Biochemist: The target is a TRAM domain-containing protein from a Candidatus Rokubacteria bacterium: MGTEAVHREGHVPARAITGRSRRLRALGHRKNLAFRQRLLGTAQEVLVLGTRDRVTGRLTGLTGNYVDVTFDGPDTLIGRLAMVRITAVHAKATDGERMP

The starting nanobody is: QVQLQESGGGLVQAGGSLRLSCAASGRTSSIKLMAWFRQTPGKEREFVAAIVLSTGSTLYADSVKGRLTISRGNAKNTVSLQMNVLKPDDTAVYYCAASERLNSLDPDYWGQGTQVTVSS

Co-folded model of the target and the binder:
């Protein structure tokens, strides 16, 4: 007999967490740190996505190799191409600066 | 609620060309981006090209830049992939995809795929 009380308030069910994590991994959208580090200092063409980072307010652009790059820019770039220079690579983030 | 229909796949010799098409039907008014992905056996599905329907802006994987061209078709919610100078490495099942958002390349809808085989 292994019946236990269901966990209550404040806990995300394990199935829900696993599902979201599996979906992200299965779709292969994230490049590892070593790949992203090779881009440091390079100019990358990105498609500017429709959301901003909640903390920094920066835009996100997606390269053709599935690297998300965060950078400052106006909303008029959303849905368009922009050129960004990669300025920093972190464990879970890649930063850039919009090129003129 | 959205169905995607690919066409145009087949067998072609290396150096040749092929044009894939994809039409979206159903509740298509919310689609903002359409894309092509491809998959070879034993590997994960890989991004090929995307186009934003409202602006015509395009993004390409580095491996296909200059050889493959995504464009909007004459009909609404139709895209094509012109594939030139094909290489055996381009052999794959090509999937059409569509998204209602611009905030990720995590498509909401997928087609069933069309086989492209490039022989040497």
């Amino acid at each position: 007999m292994g019946t236990e009380a269901v966990h209550r308030e404040g806990h995300v069910p394990a199935r829900a967490i696993t599902g979201r994590s599996r979906r992200l991994r299965a779709l292969g959208h994230r490049k590892n740190l070593a790949f992203r580090q090779r881009l440091l200092g390079t100019a990358q063409e990105v498609l500017v996505l429709g959301t901003r980072d909640r903390v920094t307010g920066r835009l996100t652009g997606l390269t053709g190799n599935y690297v998300d790059v965060t950078f400052d820019g106006p909303d008029t770039l959303i849905g368009r191409l922009a050129m960004v220079r990669i300025t920093a690579v972190h464990a879970k983030a890649t930063d850039g600066e919009r090129m003129p | 609620q959205v169905q995607l229909q690919e066409s145009g796949g087949g067998l072609v010799q290396a150096g040749g060309s092929l044009r894939l098409s994809c039409a979206a039907s159903g509740r298509t008014s919310s689609i903002k981006l359409m894309a092509w992905f491809r998959q070879t056996p034993g590997k994960e599905r890989e991004f090929v090209a995307a186009i934003v329907l409202s602006t015509g802006s395009t993004l390409y994987a580095d491996s296909v830049k200059g050889r493959l061209t995504i464009s909007r078709g004459n009909a609404k919610n139709t895209v094509s992939l012109q594939m030139n100078v094909l290489k055996p490495d381009d052999t794959a099942v090509y999937y059409c995809a569509a998204s209602e958002r611009l905030n990720s390349l995590d498509p909401d809808y997928w087609g069933q795929g069309t086989q492209v085989t490039v022989s040497s």

Structural biologist: All structures and outcomes here are computed predictions, unconfirmed by experiment.

Biochemist: Numbering each chain sequentially, what does L102->Y + D106->K in the binder's CDR3 do?

Structural biologist: Predicted affinity falls sharply. L102 lies against target L49 and forms a backbone hydrogen bond with target G50, while D106 has no lasting contact. The variant cannot be placed reliably, and neither swap can be singled out.

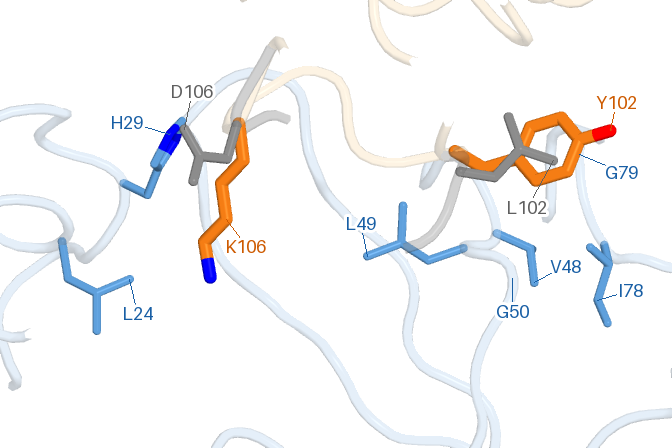
L102->Y + D106->K near target L49 and G50, with old side chains gray, new ones orange and target residues blue. The close-ups each come from a single predicted structure, whose polar contacts are dashed; a bond that most other predictions lack is treated as absent in the text.

Biochemist: What about L59->H in CDR2?

Structural biologist: The modelled interaction gets much weaker. Leucine nestles against target L47, T63 and G64, whereas histidine gives no dependable pose. A polar ring probably suits this patch less than an aliphatic side chain.

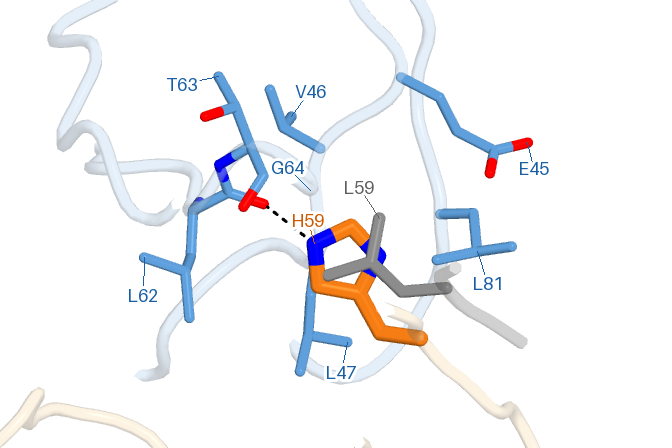
L59->H beside target L47, T63 and G64.

Biochemist: And L33->W in CDR1 + L102->I?

Structural biologist: Predicted affinity is essentially unchanged, so the starting design stays. L33 grazes target L47, but tryptophan finds no consistent partner. I102 keeps the backbone bond to target G50 without packing against L49, and the binder shifts, bringing its W110 against target L24.

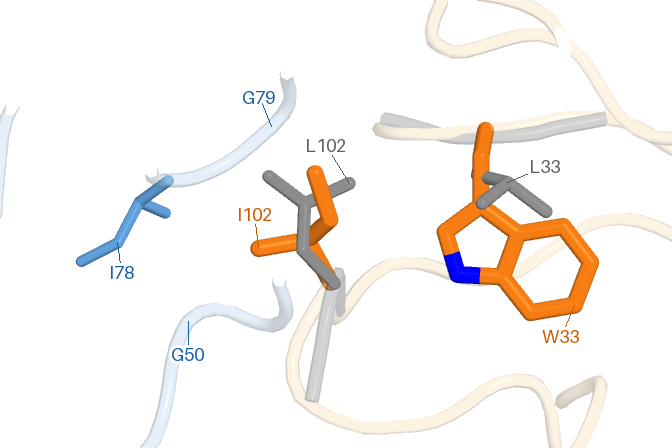
L33->W + L102->I with target G50, I78 and G79.

Biochemist: How does L102->Q + D106->K fare?

Structural biologist: It is predicted to bind far more weakly, with no trustworthy pose. Polar glutamine may be a poor partner for target L49, but both variants containing D106->K fare badly, so the charge reversal could also be responsible.

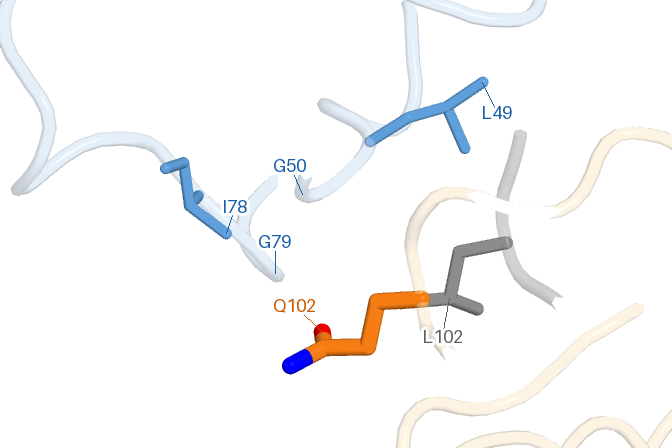
L102->Q near target L49, G50 and G79.

Biochemist: What does L102->I do alone?

Structural biologist: Predicted affinity rises, making this the best design so far. In a shifted pose, isoleucine keeps the backbone bond to target G50 and meets G79 instead of L49. Its branching may fit better while staying hydrophobic. By comparison, L33->W appears to cancel this gain.

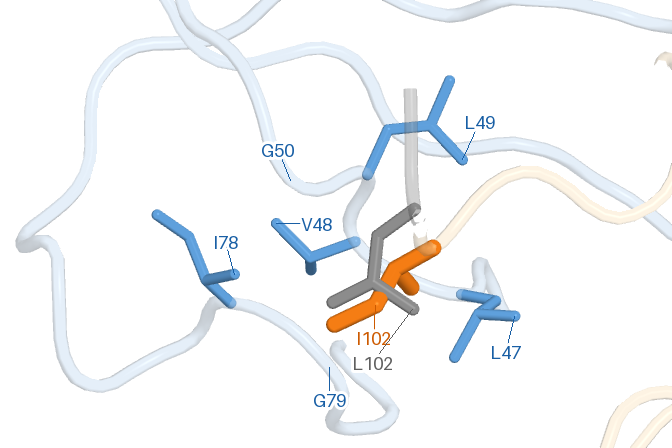
L102->I among target L49, G50 and G79.

Biochemist: From there, what about V52->Q + L105->D?

Structural biologist: The pair is predicted to destabilize the complex greatly. V52 in CDR2 rests on target L47 and G79, and L105 in CDR3 on target R25, L62 and Y66. The variant's placement is uncertain, but either polar replacement could sacrifice hydrophobic packing.

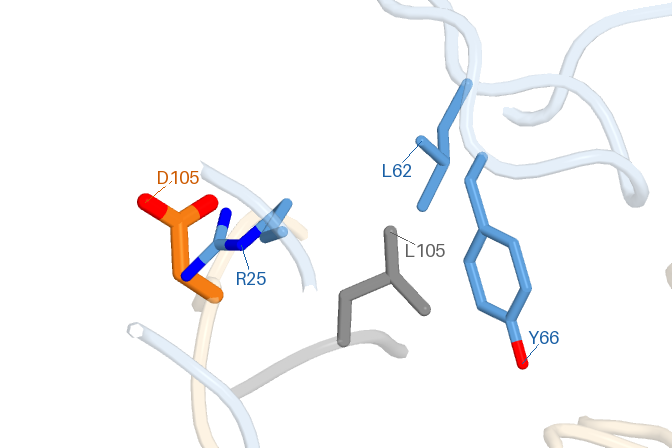
L105->D beside target R25, L62 and Y66.

Biochemist: And S57->R + L59->V, both in CDR2?

Structural biologist: Predicted binding is much weaker, with no clear pose. S57 hydrogen-bonds to the backbone of target G79 and leans on R80, while L59 covers target L47, L62, T63 and G64. Arginine might crowd or repel R80, and valine might be too short for its patch.

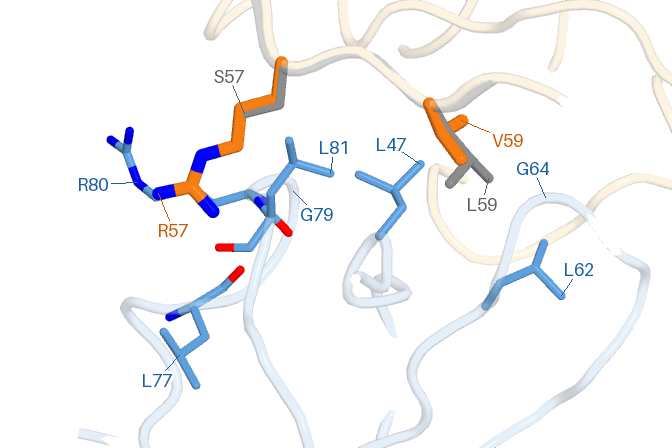
S57->R + L59->V near target L47, G64, G79 and R80.

Biochemist: What happens with L59->F?

Structural biologist: Predicted affinity drops steeply, and no reliable arrangement emerges. Phenylalanine is hydrophobic too, which suggests that leucine's shape matters against target L47, L62, T63 and G64.

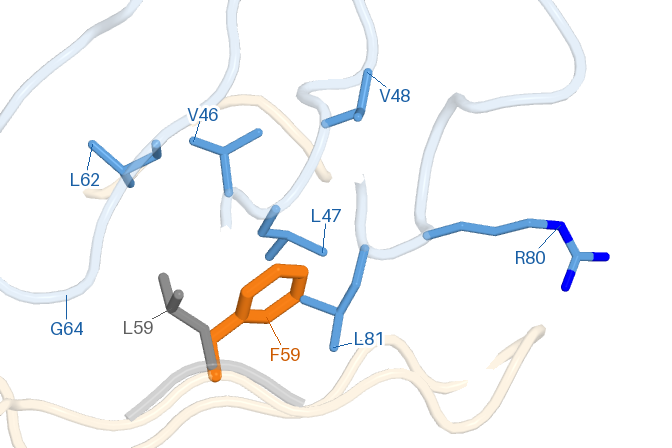
L59->F beside target L47, L62 and G64.

Biochemist: How about N103->Y in CDR3?

Structural biologist: The modelled interaction becomes far weaker. Asparagine only brushes target R25 and L49, and the variant has no settled pose, so the contacts offer little explanation. There may be no room for a ring.

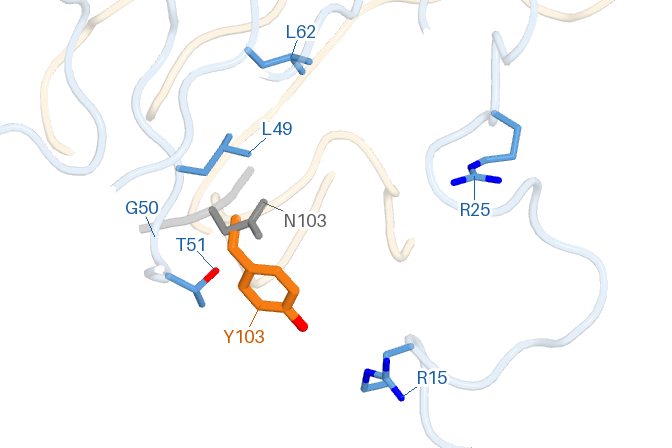
N103->Y near target R25, L49 and G50.

Biochemist: What comes of L33->S + S104->P?

Structural biologist: This variant is predicted to bind much more tightly and becomes the best design so far. S33 gives up a faint contact with target L47, while P104 skims target L47 as well as the L62 that serine grazed. Binder I102 gains target I78, and binder N103 settles against target L49. However, binder V52 leaves target G79, and I102 loses its bond to target G50. Proline may hold CDR3 in a useful shape, though the two swaps' effects cannot be separated.

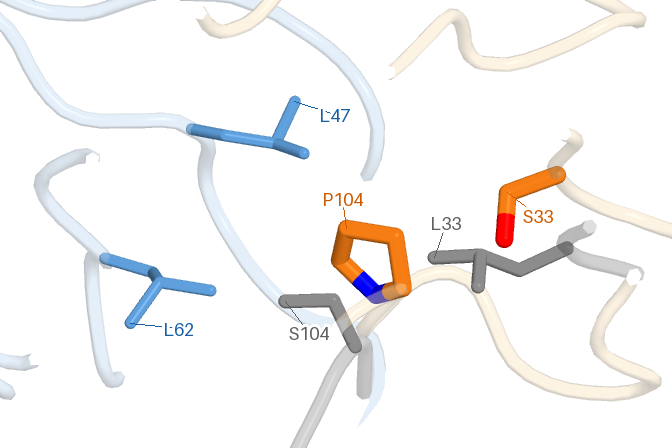
L33->S + S104->P with target L47 and L62.

Biochemist: On that background, what does T58->A + L105->K do?

Structural biologist: The modelled interaction gets stronger, so both swaps join the best design so far. Position 58 in CDR2 hardly reaches target L81 either way. L105 contacts target L62 and Y66; lysine keeps Y66 and forms a salt bridge with target D68. As the pose shifts, binder V52 regains target G79 and binder I102 leaves target I78. The salt bridge is a plausible contributor, but no variant isolates it.

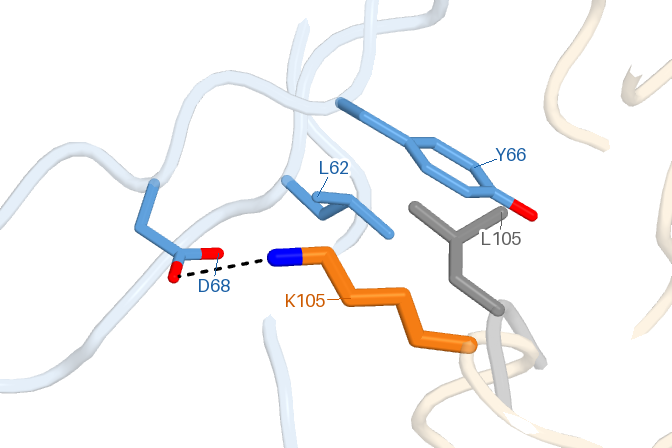
L105->K beside target L62, Y66 and D68.

Biochemist: And L59->F + D106->E?

Structural biologist: Predicted affinity falls a long way. Phenylalanine keeps leucine's partners and adds target V46 and L81, while position 106 still lacks a steady partner. The binder moves, bringing its D62 to target G64 and its P104 to target L47. Added contacts don't explain the loss, though the ring may force a less favorable seating.

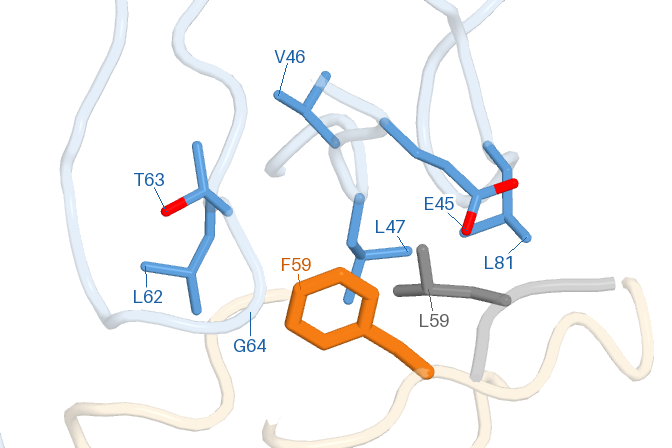
L59->F among target V46, L47, G64 and L81.

Biochemist: What about S57->Y + N103->F?

Structural biologist: Together they are predicted to destabilize the complex severely, leaving its geometry uncertain. S57 bonds to the backbone of target G79 and touches R80, and N103 lies against target L49. Either site may be too tight for an aromatic ring.

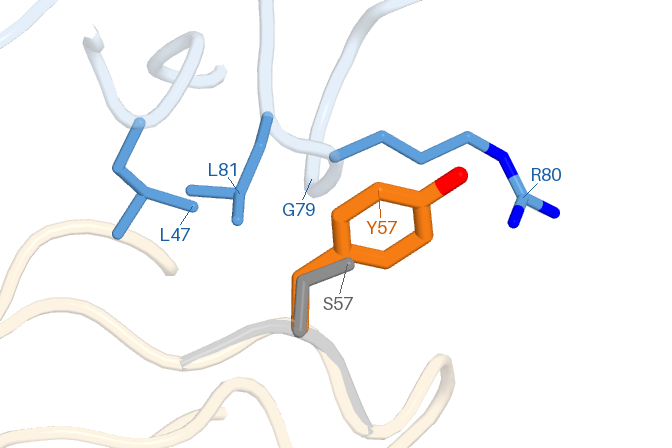
S57->Y near target G79, R80 and L81.

Biochemist: How does V52->A + L59->F turn out?

Structural biologist: It is expected to bind far more weakly. Alanine keeps target G79 but loses L47, and F59 again adds target V46 and L81. In the shifted pose, binder D62 and I102 gain backbone bonds to target G64 and G50, respectively, but binder S57 comes off target R80, and binder N103 off target L49. The ring may again be displacing the binder.

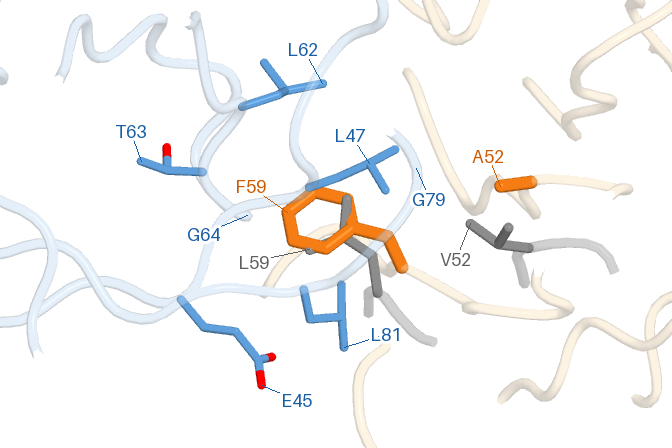
V52->A + L59->F with target L47, G64, G79 and L81.

Biochemist: What does A58->L + P104->W give?

Structural biologist: A much weaker modelled interaction. L58 stays peripheral, grazing target L47 as well as L81. Where proline rests on target L62, tryptophan also reaches L47 and L49 and makes a backbone hydrogen bond to target Y66. The pose moves: binder K105 gains packing and I102 recovers its bond to target G50, but binder S57, I102 and N103 lose their packing against target R80, L47 and L49, respectively. Tryptophan's contacts may come at its neighbors' expense.

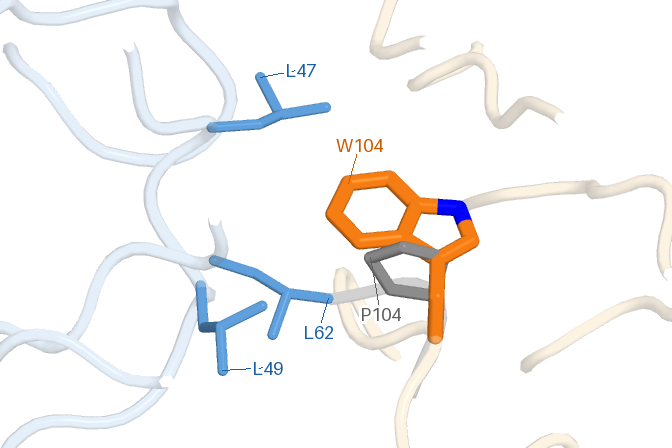
P104->W beside target L47, L49 and L62.

Biochemist: And L59->Y + I102->V?

Structural biologist: Predicted affinity falls heavily, with no credible pose. Tyrosine puts another ring where leucine meets target L47, L62, T63 and G64. Valine shortens a side chain that touches target L47, L49 and G79. Either could spoil the fit.

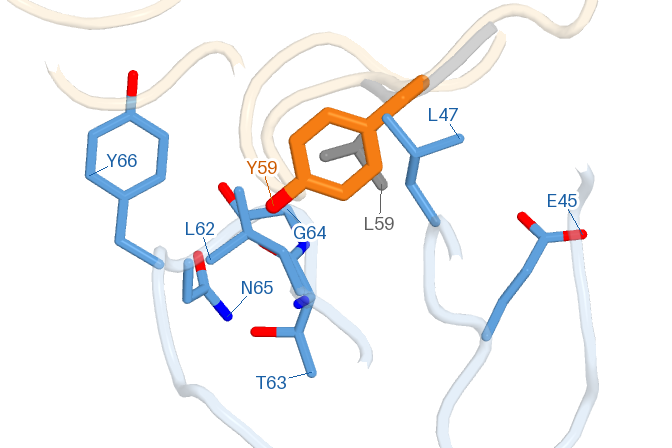
L59->Y near target L47, L62, T63 and G64.

Biochemist: Which design is best overall?

Structural biologist: The one carrying L33->S + T58->A + L102->I + S104->P + L105->K. It has a confidently modelled interface and is predicted to bind far more tightly than the start: QVQLQESGGGLVQAGGSLRLSCAASGRTSSIKSMAWFRQTPGKEREFVAAIVLSTGSALYADSVKGRLTISRGNAKNTVSLQMNVLKPDDTAVYYCAASERINPKDPDYWGQGTQVTVSS

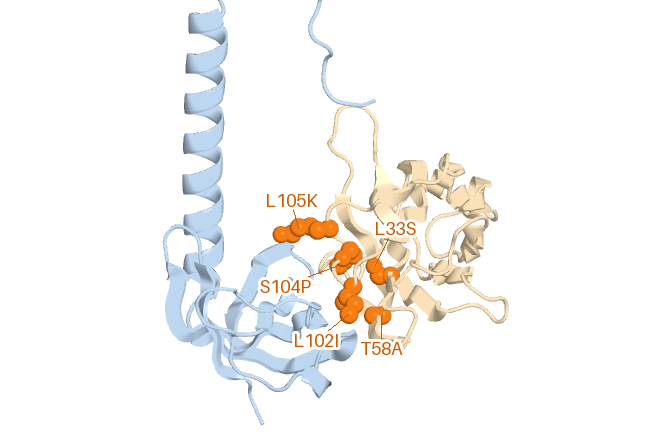
The final complex, with the target pale blue, the binder pale orange and side chains that differ from the start as orange spheres.

Biochemist: So what does this target want from a binder?

Structural biologist: The predictions favor moderately sized aliphatic side chains over target L47, L49 and L62: valine at binder position 52, isoleucine at 102 and especially leucine at 59. Small hydroxyl-bearing residues at 55 and 57 hydrogen-bond to the backbone of target G79. From the binder's framework, F47 meets target Y66, D62 hydrogen-bonds to target N65, and K65 pairs with target E45.

In CDR3, they favor asparagine at 103, proline at 104 against target L62, and lysine at 105 reaching past target Y66 to D68. The proline is supported only alongside binder S33, and the lysine alongside binder A58.

They disfavor rings at 59 and 103. Bulk at 57 or 104, polar residues at 52 or 102, aspartate at 105 and lysine at 106 also look risky, although that evidence comes from paired swaps. On this surface, a larger side chain can add contacts while predicted affinity falls.